The starting design is a 93-residue helical minibinder set against a DUF5063 domain-containing protein from Aquimarina.

Target sequence: MKNLKEIIIQIVQWGTTPKLPIENKELVLKQTLISLYQEYLAISGDIPEDEQEYPEAPEFSFEKISNTIRSNFPKLGFYQMILDPFEMTKPDNGLGDANDDLSDIIKDLMEVQWRFENTSDKDALWYFEFIMRNHSERHIVNILKTLKDLEEQS

Starting binder: GKEEVDREFSKVQRALEETRSELRRMADAGIDRMEALHLISQVVRYQRYIAEARELARAGKDYRAIILLLKSYAKSGFASEEASRALEAVRAS

Predicted complex (target, then binder):
């Protein structure tokens, strides 16, 4: 069983190392995103906030992450999005971008990693649960669906 | 107080809904349709953030979580001035 720190390292590499020489990149991405999701879902109850004050994490470049992801996953792009899936009488649509989804996840995980390294395990775990619940989780679902849709095209 | 914080959240929510409506009109009119649809999806995400932050503020819980949600939203460029005022109201409470 991989621990959370190892899963984060693997996922972050897609946004920090261009043109990784890895076979079956889409399958590997799917597998590691599922592992990440499982770590999040295994959290039971509230994670207590570390009450120590820490400096803010650095700003990570979305553009650099996105460009690196493009070099590894050129097929991740726009897809149609149903904005209110349970509204049956007044459909409302938007446009998602799977590259942005993965960029957002990797940016979130880089801050989790920074907190593991620069604050505390308690603070990093609190932030991980927080950011997964409020931001990263939906992006994971979006990418997993996109990967399945792309698979069915081939 | 709590009433001032809740009023600032209401202002943010109204601003986001107005932005969403304008983007929808642009998309329906074919004006920058792909970009408008993409921005709508982002606005909907920020509507969820603001709704969550408002619920936490009403419950008097998770102050740091509220601050993080508002900071993330303020960086988006959608209704940034309203988000900044909500953030200041939360910090003052």
């Amino acid at each position: 069983m991989k621990n959370l720190k190892e899963i984060i390292i693997q996922i972050v590499q897609w946004g920090t190392t261009p043109k990784l020489p890895i076979e079956n990149k889409e399958l590997v991405l799917k597998q590691t995103l599922i592992s990440l999701y499982q770590e999040y879902l295994a959290i039971s109850g509230d994670i207590p906030e570390d009450e120590q004050e820490y400096p803010e994490a650095p700003e990570f470049s979305f553009e650099k992450i996105s460009n690196t992801i493009r070099s590894n996953f050129p097929k991740l792009g726009f897809y149609q999005m149903i904005l209110d899936p349970f509204e049956m009488t007044k459909p409302d649509n938007g446009l998602g971008d799977a590259n942005d989804d993965l960029s957002d996840i990797i940016k979130d995980l880089m801050e989790v990693q920074w907190r593991f390294e620069n604050t505390s395990d308690k603070d990093a775990l609190w932030y991980f649960e927080f950011i997964m619940r409020n931001h990263s989780e939906r992006h994971i679902v979006n990418i997993l669906k996109t990967l399945k849709d792309l698979e069915e095209q081939s | 107080g709590k009433e001032e914080v809740d009023r600032e959240f209401s202002k943010v929510q109204r601003a986001l809904e107005e932005t969403r409506s304008e983007l929808r009109r642009m998309a329906d009119a074919g004006i920058d349709r792909m970009e408008a649809l993409h921005l709508i999806s982002q606005v909907v995400r920020y509507q969820r953030y603001i709704a969550e932050a408002r619920e936490l503020a009403r419950a008097g819980k998770d102050y740091r979580a509220i601050i993080l949600l508002l900071k993330s939203y303020a960086k988006s460029g959608f209704a940034s001035e309203e988000a900044s005022r909500a953030l200041e109201a939360v910090r003052a409470s």

Every structure and binding outcome here is computed, and none has been measured.

Three binder helices meet the target. From helix 1, R20 and R24 form salt bridges with target D92. Helix 2 lies against the target strand containing G94 and L95, then runs past target H139 and H135 toward R133. Helix 3 covers the target's aromatic W126, Y127 and F130, while binder R64, K71 and K75 pair with target E49, E56 and E59. Each trial alters the best design so far, called the incumbent, and is judged against it.

## Trial 1: S72M

What does S72M, a longer and greasier side chain on helix 3, do for binding?

Prediction: It is expected to help. The serine has no lasting contact with the target, whereas methionine reaches target F130, I131 and H135, probably burying nonpolar surface that serine is too short to cover. S72M joins the incumbent.

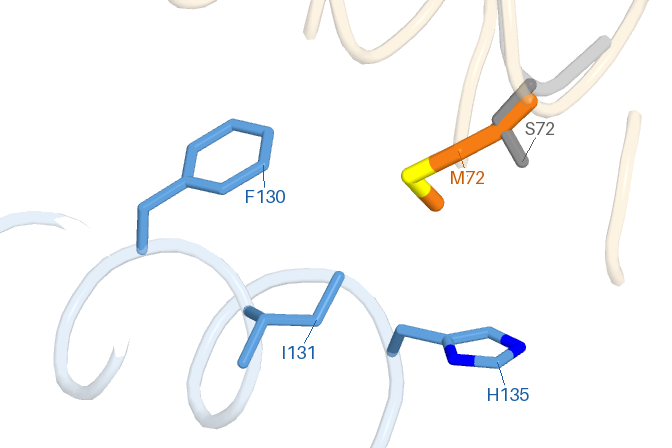
S72M, with the old side chain in gray, the new one in orange and target F130, I131 and H135 in blue. Only one of the repeated predictions is pictured each time, with dashes for its possible hydrogen bonds; the text follows the consensus of the predictions, so the two can differ.

## Trial 2: R24V

How does the design fare with R24V on helix 1?

Prediction: This mutation is expected to hurt. Arginine pairs with target D92 and hydrogen-bonds to the backbone of target N93. Valine, short and uncharged, can do neither and finds no regular partner. The incumbent keeps R24.

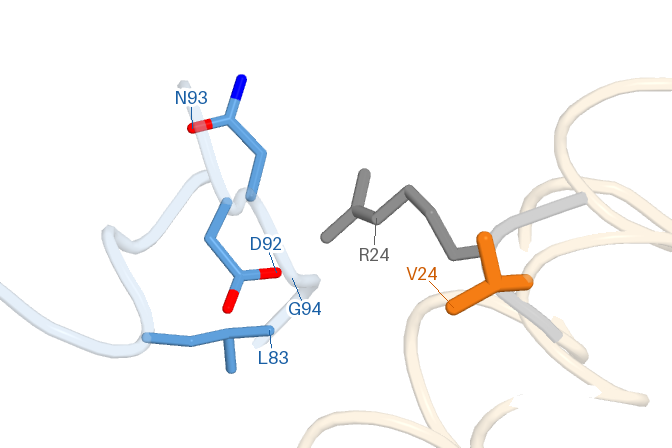
R24V beside target L83, D92, N93 and G94.

## Trial 3: R24D

What if the same position takes a negative charge, through R24D?

Prediction: Aspartate is also expected to hurt, so R24 stays. The same links to target D92 and N93 disappear. Since a neutral and an acidic replacement both fall short, the loss of arginine's contacts is a likelier common cause than charge repulsion.

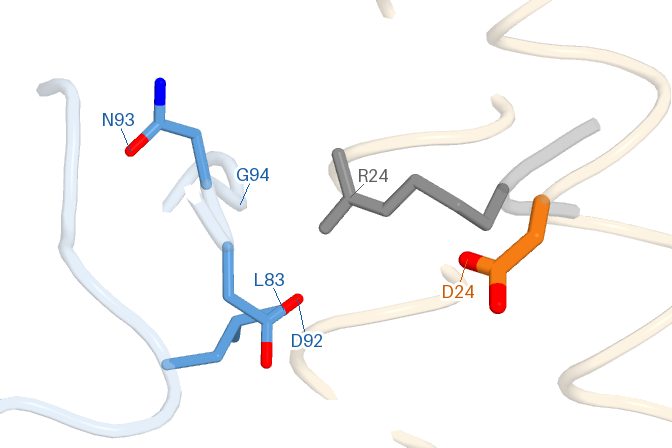
R24D with target L83, D92, N93 and G94.

## Trial 4: H38R

Does H38R, on helix 2, alter binding?

Prediction: Little change is expected. Histidine rests against target F78 and L95 and hydrogen-bonds to D100, and of these arginine retains only L95. Binder R45 meanwhile gains a salt bridge to target D104, which may offset the loss. The incumbent stands.

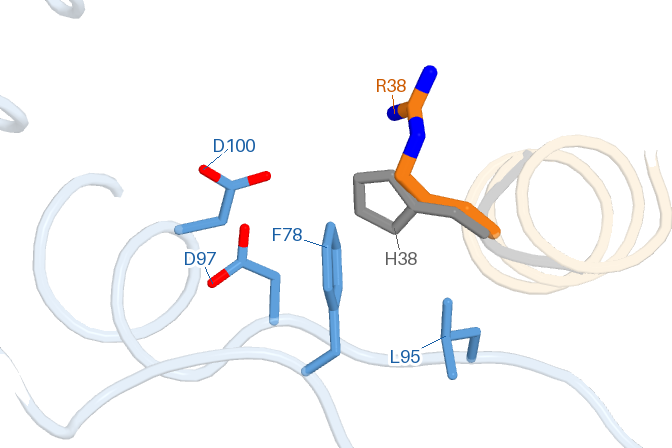
H38R among target F78, L95, D97 and D100.

## Trial 5: L37F and R45K

What comes of combining L37F and R45K on helix 2?

Prediction: The pair is expected to be neutral and is not kept. Phenylalanine preserves leucine's contact with target G94 and its backbone hydrogen bond to L95, and adds packing against L95. Lysine trades arginine's contact with target H139 for one with H135 and a salt bridge to D104. Elsewhere, binder H38 leaves target F78, so gains and losses may cancel.

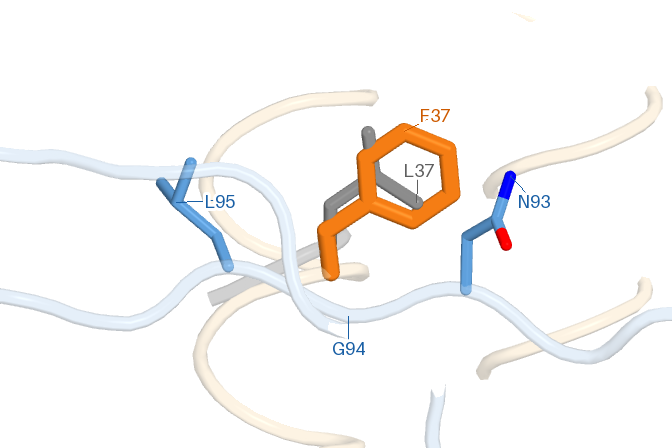
L37F alongside target N93, G94 and L95.

## Trial 6: Y49N

How much does it matter when Y49N removes an aromatic ring from helix 2?

Prediction: It is expected neither to help nor to hurt. Tyrosine lies against target H135 and hydrogen-bonds to it, while asparagine bonds to the backbone of target N134. Binder I40 gains contact with target L83, but binder E52 loses its salt bridge and M72 some of its packing. The exchange appears even, and Y49 remains.

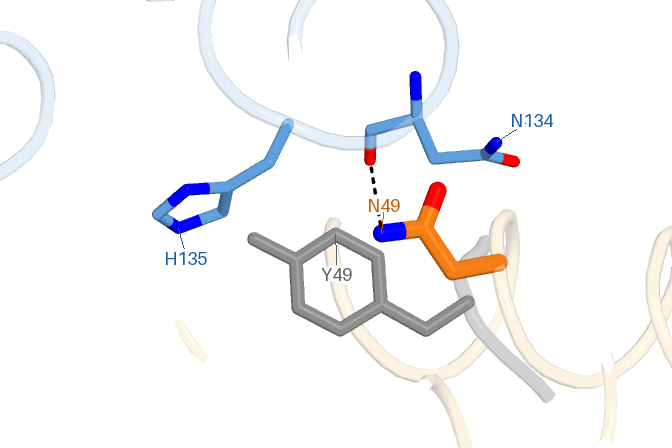
Y49N near target N134 and H135.

## Trial 7: M34V

What happens when M34V shortens a side chain early in helix 2?

Prediction: Binding is expected to stay level. Methionine touches target L95, and valine touches both L95 and F78. Either hydrophobic side chain seems adequate for this patch, and the incumbent retains M34.

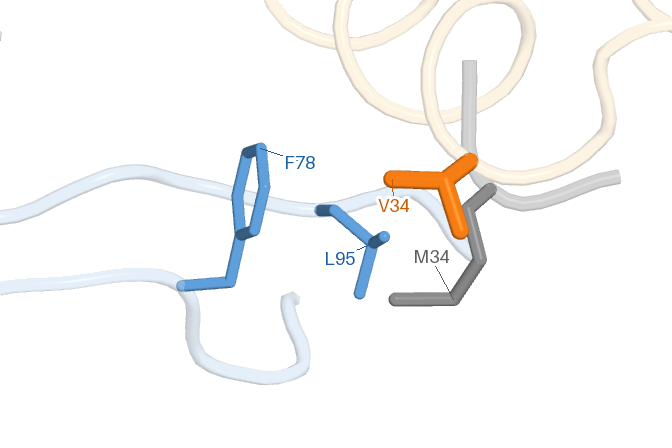
M34V with target F78 and L95.

## Trial 8: I40F

How does helix 2 respond to the larger side chain of I40F?

Prediction: The added bulk is expected to hurt. Isoleucine only grazes target L83 and N93, while phenylalanine presses on L83 and D92. However, binder L37 loses its backbone hydrogen bond to target L95, binder R45 leaves target H139, and binder Y49 loses its hydrogen bond to target H135. The ring may nudge the helix out of its seat. I40 stays.

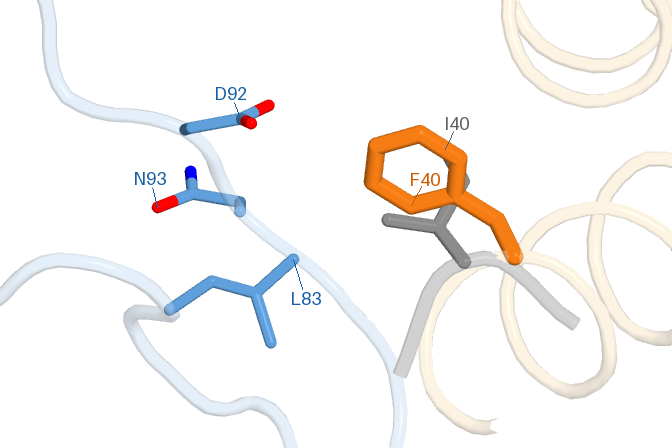
I40F next to target L83, D92 and N93.

## Trial 9: R45E

What follows from reversing a charge on helix 2 with R45E?

Prediction: The reversal is expected to help. Arginine simply leans on target H139, whereas glutamate hydrogen-bonds to both H135 and H139. Binder R48 also settles against target R138. A carboxylate is a good acceptor for histidine's ring NH, which plausibly explains the gain. R45E is carried forward.

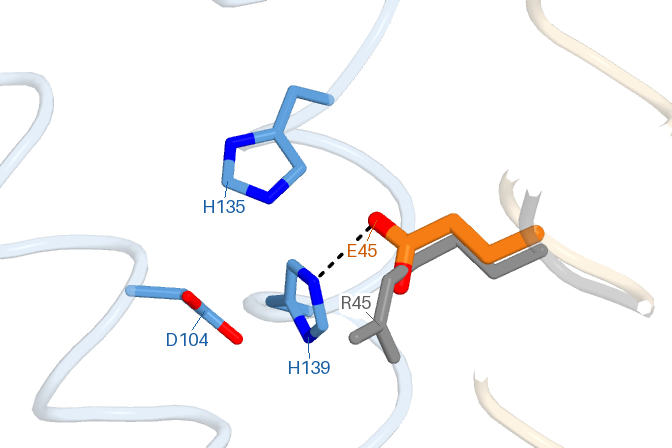
R45E with target D104, H135 and H139.

## Trial 10: L69K

What is the effect of putting a charge on helix 3 with L69K?

Prediction: Lysine here is expected to hurt. It touches target F130 and N134 as leucine does, and adds a hydrogen bond to N134. Yet binder E45 and Y49 lose their hydrogen bonds to target H135, and binder E52 its salt bridge to target R133. Those losses, and a charge beside a nonpolar ring, may outweigh the new bond. L69 is retained.

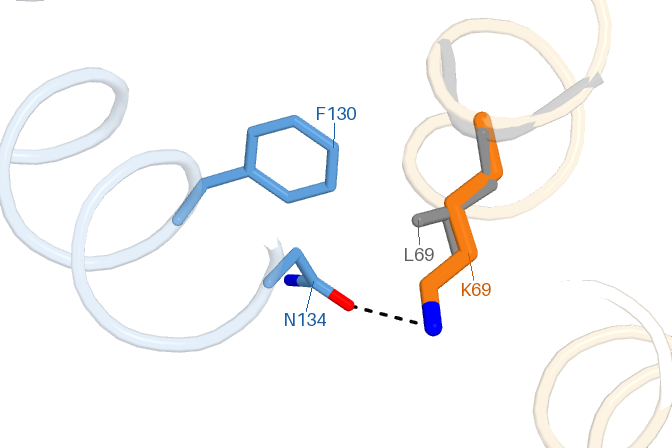
L69K beside target F130 and N134.

## Trial 11: Y49M

Back on helix 2, how does Y49M compare with the incumbent?

Prediction: Methionine is expected to help, and it enters the incumbent. It keeps tyrosine's packing against target H135 without the hydrogen bond, and the binder shifts. Binder L56 now meets target F130, and binder Y63 reaches target R115 and W126, while some contacts go, including the salt bridge of binder E52. The benefit may come from the new seating more than from the methionine's own contact.

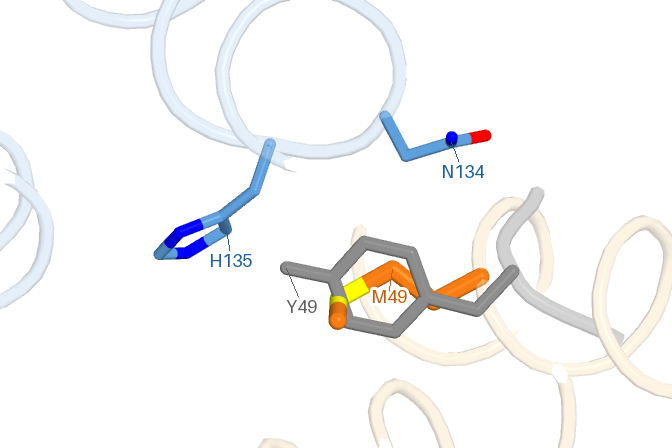
Y49M near target N134 and H135.

## Trial 12: E52R

Does swapping acid for base with E52R, further along helix 2, matter?

Prediction: No real difference is expected. In this incumbent the glutamate only brushes target R133 and N134, so there may be little to lose. Arginine puts a positive charge near target R133, and the binder moves, with binder A65 and L68 gaining aromatic contacts as L56 loses its own. The mutation is dropped.

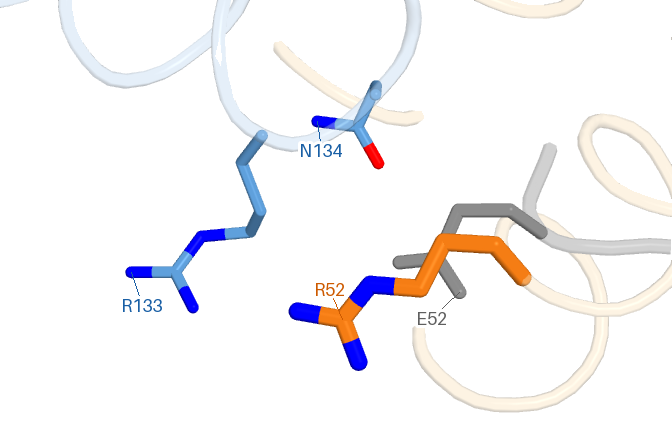
E52R with target R133 and N134.

## Trial 13: H38V

What does the small, branched side chain of H38V do on helix 2?

Prediction: It is expected to leave binding much as it is. Valine holds on to target F78 and L95 but gives up histidine's contact with D97 and hydrogen bond to D100. As with H38R, that bond looks dispensable. H38 stays.

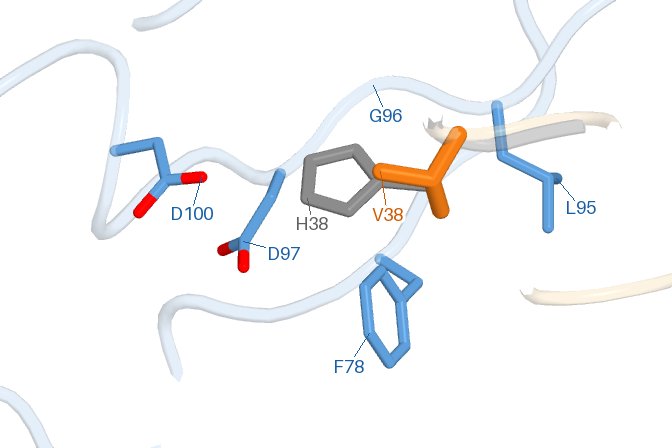
H38V among target F78, L95, G96, D97 and D100.

## Trial 14: L37Q

What if L37Q makes a helix 2 side chain polar?

Prediction: The expected effect is neutral, and L37 remains. Glutamine sits on target G94 and L95 just as leucine does, with the same backbone hydrogen bond to L95. A bond between backbones needs no particular side chain, which may explain the tolerance.

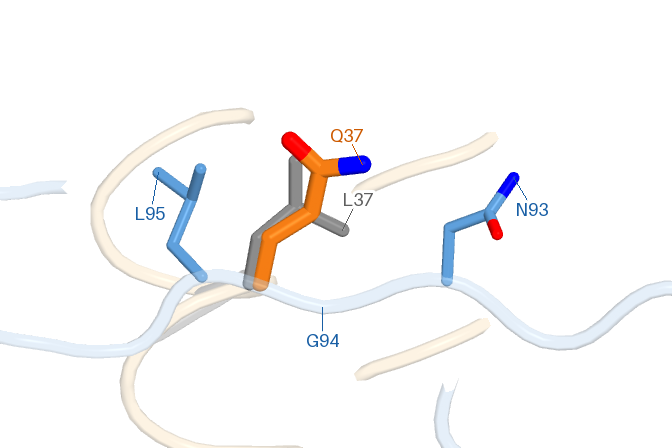
L37Q alongside target N93, G94 and L95.

## Trial 15: V44L

Does the extra carbon of V44L, midway along helix 2, change anything?

Prediction: Leucine is expected to do about as well as valine. Both rest on target L83, and the larger residue finds no further partner. The incumbent is unchanged.

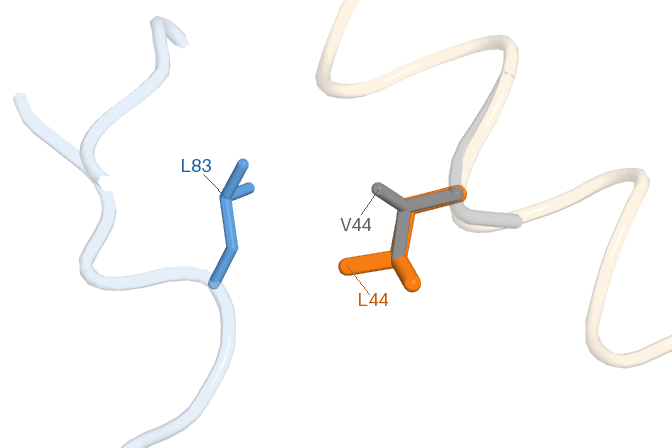
V44L next to target L83.

## Trial 16: Y63R and Y73V

How does binding respond when Y63R and Y73V replace two tyrosines on helix 3?

Prediction: Together they are expected to help, and both are kept. Binder Y63 hydrogen-bonds to target R115 and lies against W126, whereas arginine merely skims target E49. Position 73 has no consistent contact before or after. Binder E52 regains its salt bridge to target R133, but binder R64 loses one to target E49, and binder E45 its bond to target H135. The contacts do not explain the gain, and neither mutation can be credited alone.

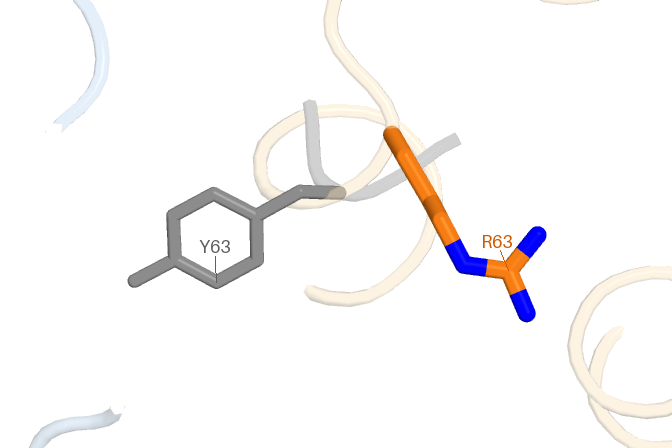
Y63R, with the old binder overlaid on the new pose and no target residue near enough to draw.

## Trial 17: D62H and R64M

What results from D62H, in the loop before helix 3, together with R64M on that helix?

Prediction: The combination is expected to hurt. Histidine removes a negative charge near target E49 but makes no stable contact. Methionine keeps arginine's contact with target W126 and adds F130, yet the salt bridge to target D123 and the backbone hydrogen bond to E49 vanish. Binder A65 also leaves the aromatic patch. Losing the arginine may be the cost, though the mutations are not tested apart. Neither is kept.

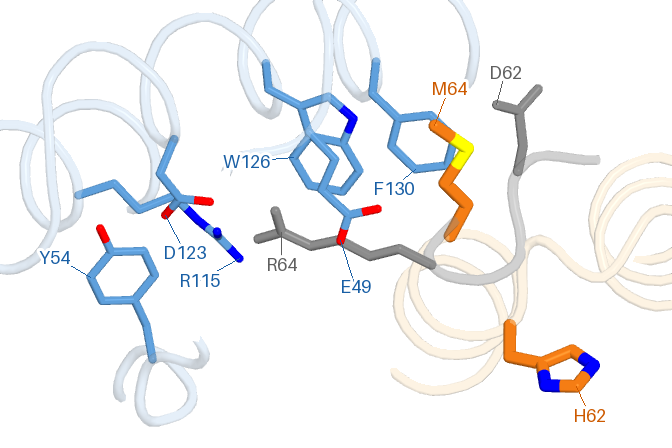
R64M and D62H with target E49, Y54, R115, D123, W126 and F130.

## Trial 18: R24W and R64E

How do R24W on helix 1 and R64E on helix 3 fare together?

Prediction: They are expected to hurt, and the incumbent holds. Tryptophan lies against target L83 and D92 but lacks arginine's polar links to D92 and N93. Glutamate touches target W126 and F130, loses the D123 salt bridge and brings a like charge near target E49. Either mutation could be responsible.

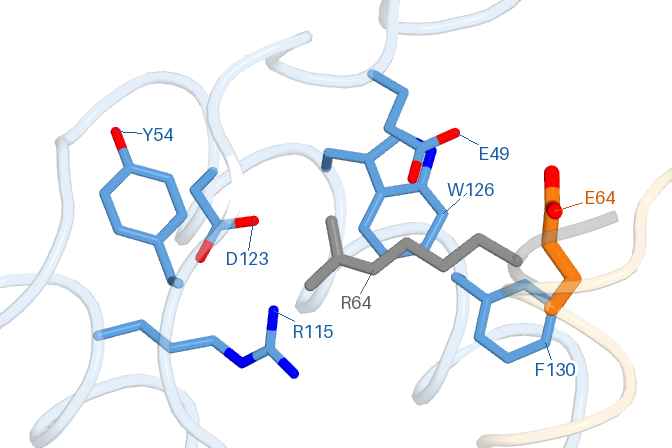
R64E with target E49, Y54, R115, D123, W126 and F130.

## What the target wants

The best design carries S72M, R45E, Y49M, Y63R and Y73V. It is predicted to bind far better than the start, and its interface is modelled with confidence.

Final binder: GKEEVDREFSKVQRALEETRSELRRMADAGIDRMEALHLISQVVEYQRMIAEARELARAGKDRRAIILLLKMVAKSGFASEEASRALEAVRAS

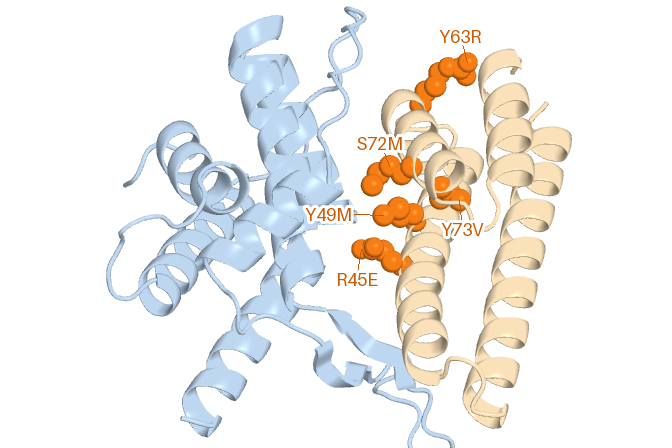
The whole final complex, with the target in pale blue, the binder in pale orange and side chains that differ from the start as orange spheres.

The predictions favor nonpolar cover for target W126, Y127, F130 and I131, supplied by binder A65, L68, L69 and the long side chain of M72. Near target H135 and H139, they favor methionine at binder position 49 and a hydrogen-bond acceptor, glutamate, at 45, even with target D104 close by.

Around this core, the favored design meets target acids with basic residues: binder R20 and R24 at target D92, binder R64 at target D123, and binder K71 and K75 at target E56 and E59. The evidence is firmest for R24, since R64 is changed only alongside other mutations and the rest are untested. Y63R and Y73V are supported only as a pair.

Near target L95 and L83, the predictions are more permissive. Binder positions 34, 37, 38 and 44 accept other side chains that maintain the packing, with the backbone of 37 bonded to target L95. What they favor avoiding is a bulky ring at binder position 40, lysine at 69, and the loss of arginine at 24 or, less certainly, at 64.